An arginine sits on a loop near the target's N terminus, between a short acidic helix and a set of valine-rich strands. Together they form the site studied here, on the histone acetyltransferase Rv0428c-like SH3 domain-containing protein from Micrococcaceae.

The target sequence: MLNIDDLRPGDRVVLRYRLDQPAPTGHGETLTDALGEIVTVTETSVSVQTRREVVTVKRSRITHAKRVPPPPPRRARRPQQQ

The starting binder, an antibody Fv: VH: EVQLVQSGAEVKKPGESLKISCKGSGYTFTKYRIGWVRQMPGKGLEWMGDIYPRSSNTYYSEKFKVQVTISADKSISTAYLQWSSLKASDTAMYYCARISRDGPMYLDYWGQGTLVTVSS VL: DIVMTQTPLSLSVTPGQPASISCRSSQSLSFSSVPAALHWYLQKPGQSPQLLIYEASKRFEGVPDRFSGSGSGTDFTLKISRVEAEDVGVYYCMQGRRSPATFGQGTKVEIK

A model of the two together, with the target as the first chain:
């Protein structure tokens, strides 16, 4: 688990966060994930480039953050030539 | 006013150790990362790494990762760049700079530089 | 690492004439709804670098309005509308999107 204060542009992360909309019935909060590369950090927010879009998350709503490895290379297998 | 004041020029021999300093003032030192930038004689600028003084979290460019140590003493608002064994190829100007707190990383205030000369 | 390429590497300008410096990155520095990660510095002779333009187009405090930045994606431009003697030095672009931050090679601006 990452310390939120140590996040920086270029870090590849998954951020789990609470959505802005409270539950209508008072049930628990809806959580979702942003997976991708951090593109900017401010005092109050973290912005992540996901596969489709930039997602900006308030720091106060982040419940979990984890550094993740880069995606595997597409052509990682090599023929054996020895 | 925001100021970064670096320690003075150094003349060293290969194999010697060295620790140079960068003292920040006019702002809350622990709220900003401090970066180190090398400029070899007649050359451009190279990012070496940085530190967040609040947590001591450091980043090193791969080129410099085993060659230098970056540290800070937040009680005296000072960041350091250190070599355990200098080489002649370490002869350069070394700058510290404050890294922006919000938005993409940029270097908003720079120290005056510390010239390090390493020769036999 | 993101490679930053400046053109030209050297520029000789008559005082009062405009100057234009191009910076190209190997990866996009522009993102929807966040500031661009492209910045410009000037290193005057014998001095440390100083920030001129941040986030592609924003002038840093104290920078004269004859300096302007523009661009998006991988292509960015610094313009000086009328070059003055105090503008001589080496101009660097820098990306702040990915670690390590990287600089262009520099553009030396001289007065002819």

Every structure and outcome here is computed by prediction, and none is measured. Binder residues are marked heavy or light and numbered sequentially along each chain, not by an antibody scheme. Each trial alters the working design, the best so far, and its substitutions are kept only if it improves on that design.

## Trial 1: heavy 33

Heavy Arg33, in CDR-H1, lies near the like charge of target Arg8. Would Arg33→Tyr make a stronger or a weaker candidate? Far weaker, the prediction says, with no reliable placement on the target. Removing a repulsion ought to help, so this contact does not explain the loss.

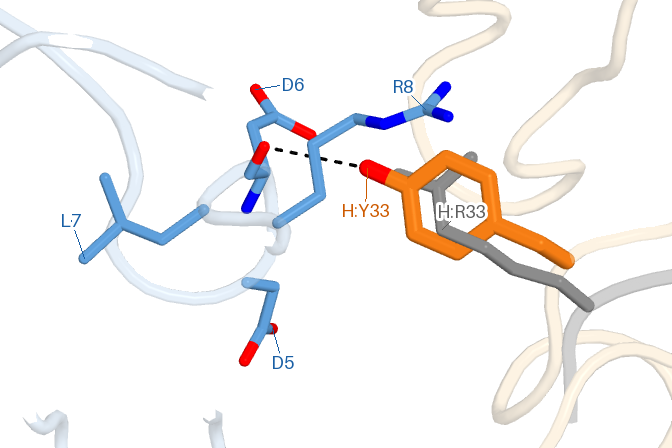
Heavy Arg33→Tyr, with the old side chain gray, the new one orange, and target Asp5, Asp6, Leu7 and Arg8 blue. These views use one predicted model apiece and draw its polar contacts as dashes; the text follows the consensus of the predictions, so the two can differ.

## Trial 2: light 32

Light Ser32, in CDR-L1, just grazes target Val54. Would you expect Ser32→Met to destabilise the complex? Yes, it is predicted to be less stable, and no clear binding geometry emerges. A long side chain may fit poorly at this edge.

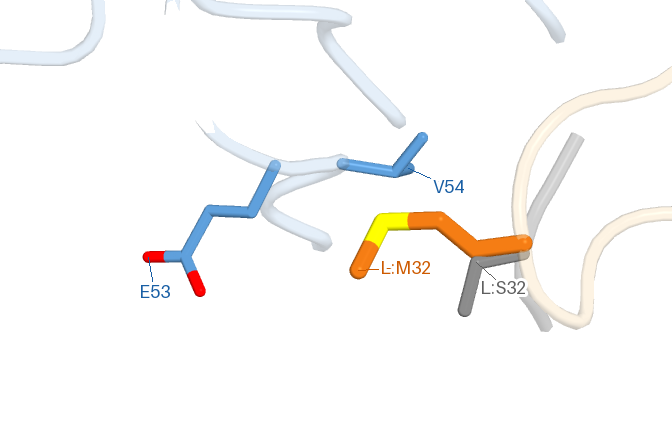
Light Ser32→Met, overlaid on the earlier pose, beside target Glu53 and Val54.

## Trial 3: heavy 50, light 99

Target Arg8 forms a salt bridge with heavy Asp50 and a hydrogen bond with light Ser99. True or false: heavy Asp50→Glu with light Ser99→Gln weakens predicted binding? True, and the pose becomes uncertain. Both substitutions keep their polarity but add length, which suggests that spacing around this arginine matters.

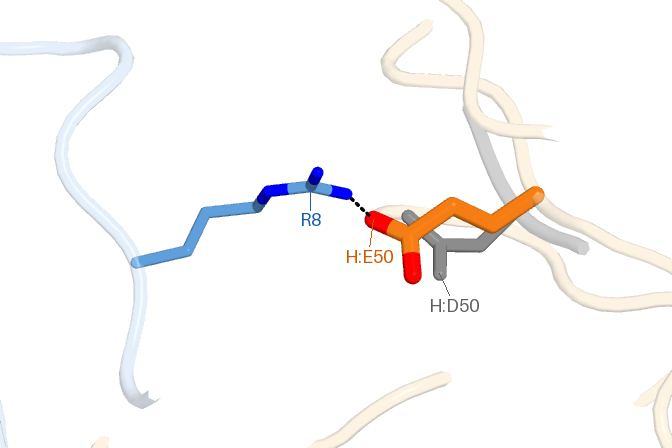
Heavy Asp50→Glu beside target Arg8.

## Trial 4: heavy 105, light 34

Heavy Met105 rests against target Arg8 and Pro9, and light Val34 against target Val39 and Thr40. What should come of heavy Met105→Leu with light Val34→Thr? Predicted binding is comparable, so the working design stays. Both new side chains only brush those partners, hinting that close packing at these two positions is dispensable.

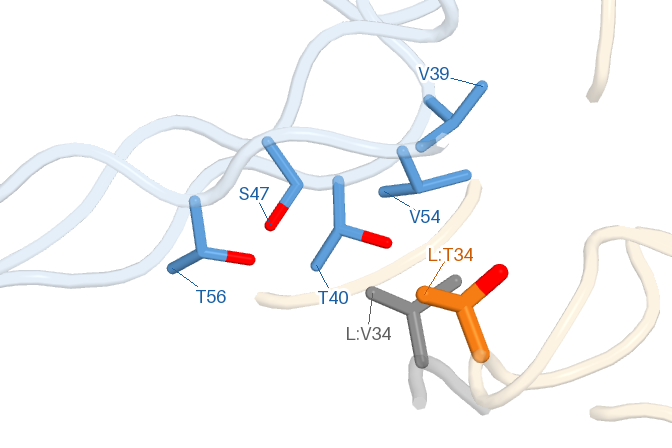
Light Val34→Thr near target Val39, Thr40 and Val54.

## Trial 5: heavy 55

Heavy Ser55, in CDR-H2, hydrogen-bonds to target Asp6. Does Ser55→Thr make a stronger or a weaker candidate? Neither; it is modelled as about equivalent and is not kept. Threonine preserves the bond and adds packing against the aspartate, apparently to little effect.

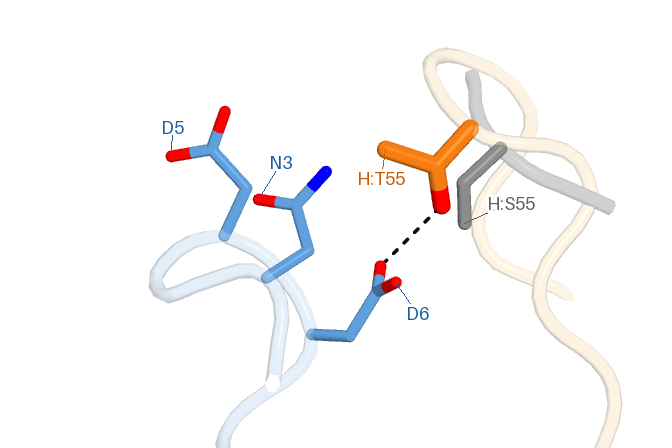
Heavy Ser55→Thr with target Asn3, Asp5 and Asp6.

## Trial 6: light 31 and 99

Light Phe31 lies against target Val39, while light Ser99 bonds to target Arg8. Would Phe31→Met with Ser99→Gly destabilise the complex? Yes, severely in the prediction, leaving no dependable pose. Losing the aromatic ring, the hydroxyl or both could be responsible.

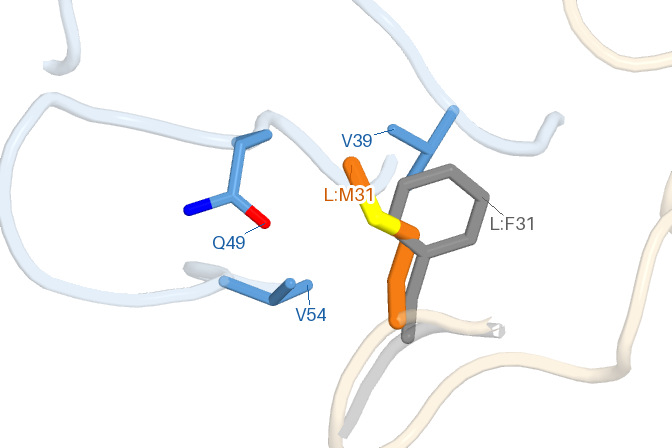
Light Phe31→Met, overlaid on the earlier pose, near target Val39, Gln49 and Val54.

## Trial 7: heavy 102, light 34

Heavy Asp102, in CDR-H3, touches target Thr42 and bonds to the backbone of target Glu43, despite their like charges. Light Val34 covers target Val39 and Thr40. True or false: heavy Asp102→Ser with light Val34→Leu lowers expected affinity? True. The variant cannot be placed with confidence, so its contacts offer no explanation.

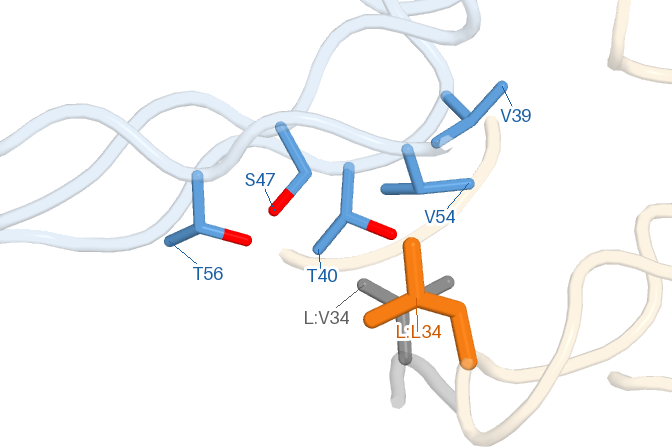
Light Val34→Leu near target Val39, Thr40 and Val54.

## Trial 8: heavy 52

Heavy Tyr52, in CDR-H2, leans on target Asp5. What do you expect from Tyr52→Asn? Predicted binding improves, and this becomes the working design. The asparagine hydrogen-bonds to target Asp6, and heavy Arg33 gains a salt bridge to the same residue. A small polar donor probably suits the acidic helix better than a bulky ring.

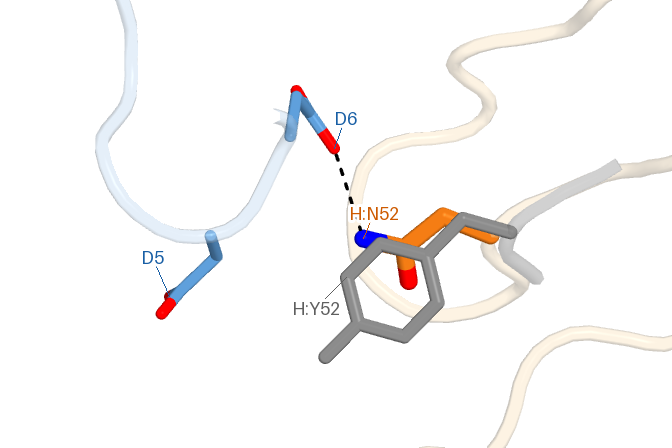
Heavy Tyr52→Asn beside target Asp5 and Asp6.

## Trial 9: heavy 59, light 98

Heavy Tyr59 flanks target Arg8, and light Arg98 forms a salt bridge with target Glu37. Is the candidate stronger or weaker with heavy Tyr59→Glu and light Arg98→Tyr? Much weaker, by prediction, and without a settled pose. An acid near the target's arginine seemingly cannot make up for removing both aromatic packing and a charge pair, though the two costs cannot be separated.

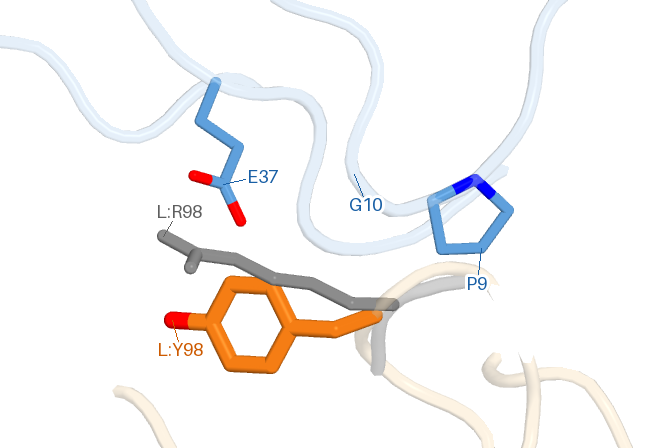
Light Arg98→Tyr, overlaid on the earlier pose, near target Pro9, Gly10 and Glu37.

## Trial 10: heavy 102, light 34

Heavy Asp102 still meets target Thr42 and Glu43, and light Val34 meets target Val39 and Thr40. Would heavy Asp102→Ser with light Val34→Ile destabilise the complex? Yes, computed stability falls. The serine loses the bond to the backbone of target Glu43, while the isoleucine additionally reaches target Val54. The lost bond may go uncompensated here, or the added bulk may be unwelcome.

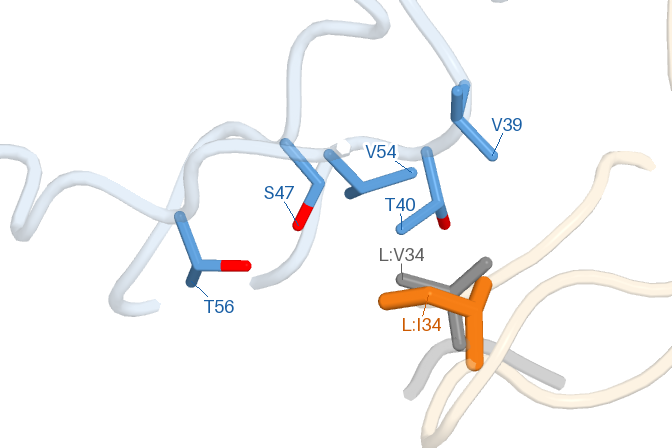
Light Val34→Ile near target Val39, Thr40 and Val54.

## Trial 11: heavy 55, light 33

Heavy Ser55 bonds to target Asp6, and light Ser33 skims target Val54. True or false: heavy Ser55→Thr with light Ser33→Asn weakens predicted binding? False; it improves, and both substitutions join the working design. The threonine again adds packing on target Asp6, while the asparagine makes no consistent contact. Since threonine alone is neutral in trial 5, the asparagine or the changed background may matter, but the contacts do not show how.

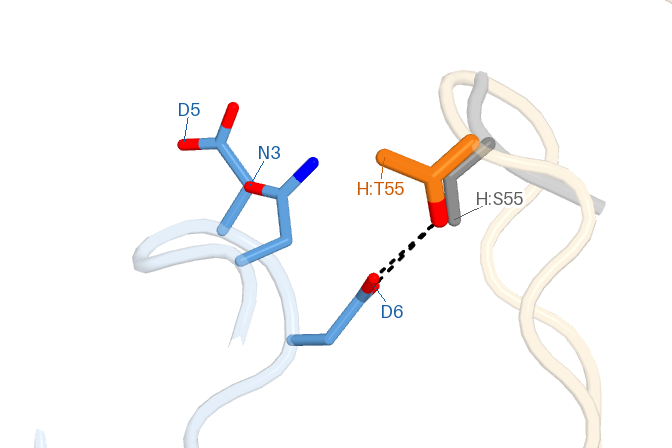
Heavy Ser55→Thr beside target Asn3, Asp5 and Asp6.

## Trial 12: heavy 102, light 32

Heavy Asp102 contacts target Thr42 and Glu43, and light Ser32 lies just within reach of target Val54. How should heavy Asp102→Glu with light Ser32→Leu fare? Binding is predicted to suffer. The glutamate keeps both contacts but brings its charge close to target Glu43, the leucine finds no lasting partner, and heavy Arg33 loses its salt bridge to target Asp6. Poorer charge pairing may outweigh some new packing elsewhere.

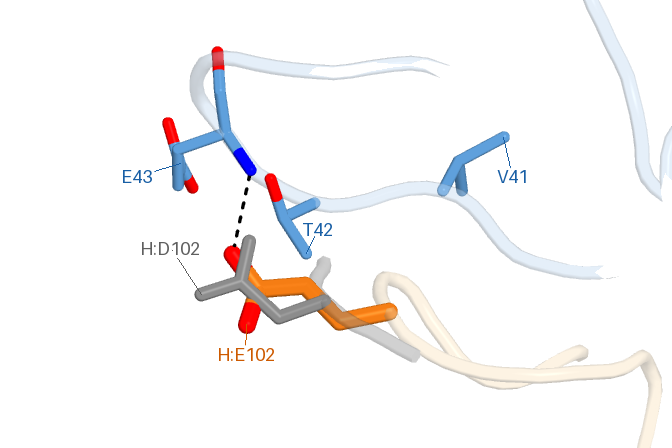
Heavy Asp102→Glu with target Val41, Thr42 and Glu43.

## Trial 13: heavy 57, light 34

Heavy Asn57 sits against target Asp6, and light Val34 against target Val39 and Thr40. Would heavy Asn57→Thr with light Val34→Tyr give a stronger or a weaker candidate? Weaker, as modelled. The threonine adds a hydrogen bond to target Asp6 and the tyrosine reaches target Val54. However, heavy Arg33 loses its salt bridge, and CDR-H3 loses bonds to the backbone of target Val41 and Glu43. The large ring may be nudging the binder out of position.

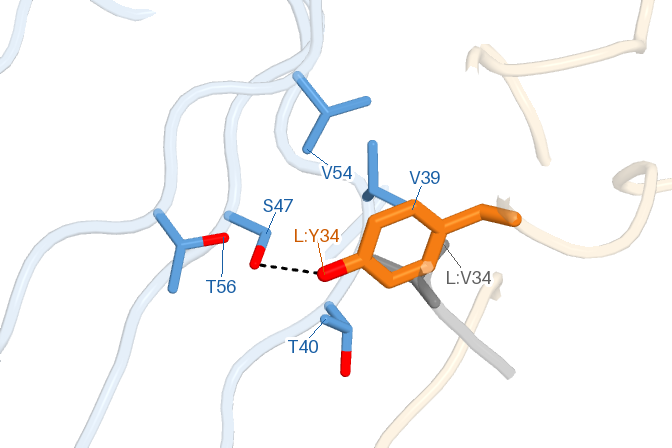
Light Val34→Tyr near target Val39, Thr40 and Val54.

## Trial 14: heavy 54 and 102

Heavy Arg54 forms a salt bridge with target Asp5, while heavy Asp102 engages target Thr42 and Glu43. Would you expect Arg54→Lys with Asp102→Lys to destabilise the complex? No, it is predicted to be more stable, and both are carried forward.

Neither lysine does much directly: heavy Lys54 has no regular partner and heavy Lys102 only grazes target Thr42. Instead, heavy Arg101 gains a salt bridge to target Asp5 and a backbone bond with target Glu43, and heavy Thr55 reaches target Asn3, although a few other contacts lapse. Reversing a charge near target Glu43 may help CDR-H3 resettle, but neither substitution is tested alone.

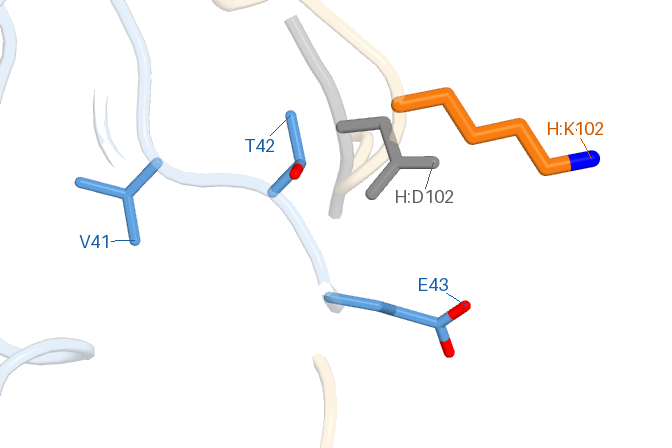
Heavy Asp102→Lys with target Val41, Thr42 and Glu43.

## Trial 15: heavy 57 and 101

Heavy Asn57 touches target Asp6. Heavy Arg101 links target Asp5 and Glu43, close to the like charge of target Arg59. True or false: Asn57→Arg with Arg101→Val reduces expected affinity? True. The valine keeps the contacts with target Glu43 but cedes the salt bridge to heavy Lys54, and the new arginine approaches target Arg67. That repulsion, along with lost hydrogen bonds to target Thr40 and Pro9, may account for the decline.

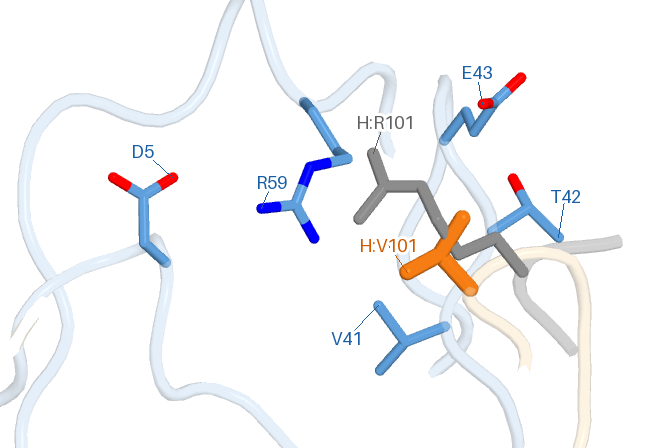
Heavy Arg101→Val among target Asp5, Glu43 and Arg59.

## Trial 16: light 33

In the working design, light Asn33 now hydrogen-bonds to the backbone of target Val54. What should Asn33→Trp do? Predicted binding is greatly impaired, and no credible pose remains. The large indole probably cannot reproduce that bond and may crowd the strand.

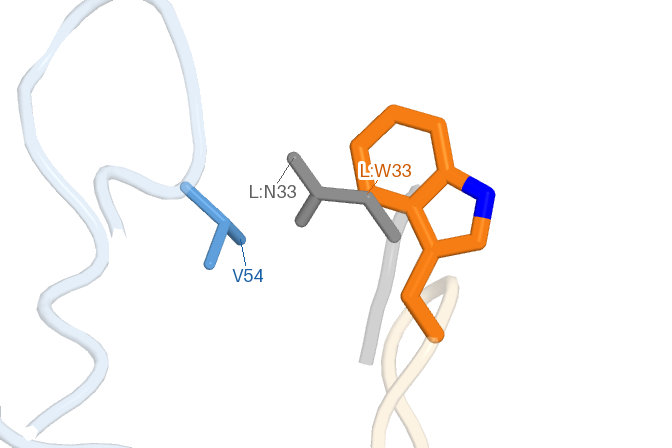
Light Asn33→Trp beside target Val54.

## Trial 17: heavy 55 and 103

Heavy Thr55 touches target Asn3 and bonds to target Asp6, and the backbone of heavy Gly103 bonds to target Thr40. Do Thr55→Lys and Gly103→Thr make a stronger or a weaker candidate? Far weaker, in the prediction. The lysine pairs with target Asp5, but heavy Arg101 loses its own bridge there, and heavy positions 52 and 55 both stop bonding to target Asp6. Heavy Thr103 also loses the backbone bond, perhaps because only a very small residue can approach so closely. Either disruption could dominate.

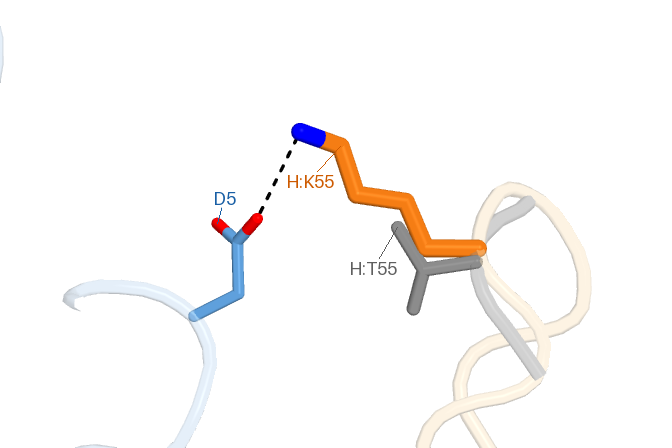
Heavy Thr55→Lys beside target Asp5, with the old binder overlaid on the new pose.

## Trial 18: heavy 50, light 32

Heavy Asp50 pairs with target Arg8, and light Ser32 makes glancing contact with target Val54. Would heavy Asp50→Ile with light Ser32→Trp destabilise the complex? Yes, the predicted loss is large, and the binder's placement is unresolved. Isoleucine removes a countercharge, and tryptophan adds bulk where methionine alone is already unfavorable, so both plausibly contribute.

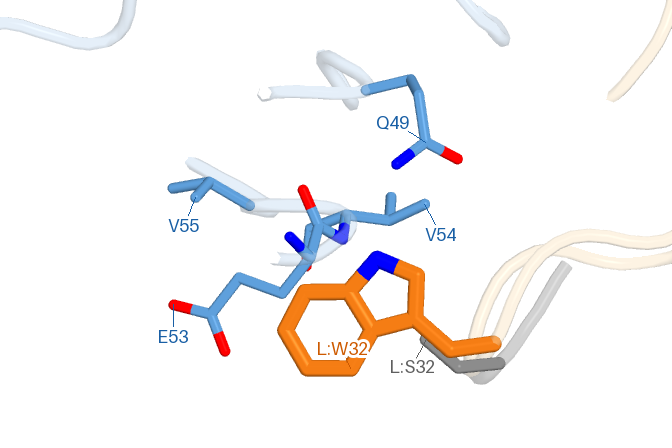
Light Ser32→Trp, overlaid on the earlier pose, near target Gln49, Glu53, Val54 and Val55.

## What this target asks of a binder

The best design overall: VH: EVQLVQSGAEVKKPGESLKISCKGSGYTFTKYRIGWVRQMPGKGLEWMGDINPKTSNTYYSEKFKVQVTISADKSISTAYLQWSSLKASDTAMYYCARISRKGPMYLDYWGQGTLVTVSS VL: DIVMTQTPLSLSVTPGQPASISCRSSQSLSFSNVPAALHWYLQKPGQSPQLLIYEASKRFEGVPDRFSGSGSGTDFTLKISRVEAEDVGVYYCMQGRRSPATFGQGTKVEIK

It carries heavy Tyr52→Asn, Arg54→Lys, Ser55→Thr and Asp102→Lys, plus light Ser33→Asn. It is predicted to bind far better than the starting design, with moderate confidence in the modelled interface.

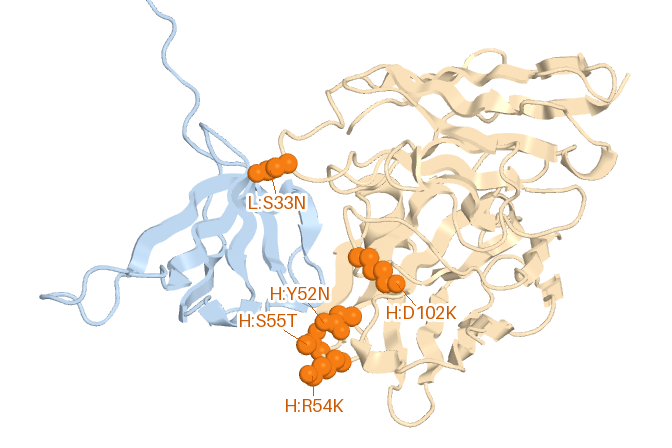
The whole final complex, with the target pale blue, the binder pale orange and the side chains that differ from the start as orange spheres.

Around target Arg8, the predictions favor keeping a short acid at heavy 50, an aromatic ring at heavy 59 and a small hydroxyl at light 99. At the acidic helix they favor compact hydrogen-bond donors at heavy 52 and 55, backed by heavy Arg33 on target Asp6 and heavy Arg101 on target Asp5. Along the strands, they favor light Arg98 opposite target Glu37, light Phe31 and a modest side chain at light 34 on target Val39, heavy Gly103 by target Thr40, and light Asn33 at the backbone of target Val54. Of the replacements at heavy 102, only lysine appears in an improved design.

Many of these preferences rest on paired substitutions and remain tentative. The clearest predicted warnings are against bulk at light 32 or 33 and against trading heavy Arg33 for tyrosine. More broadly, the predictions favor preserving the network of salt bridges and hydrogen bonds over adding hydrophobic contact at its expense.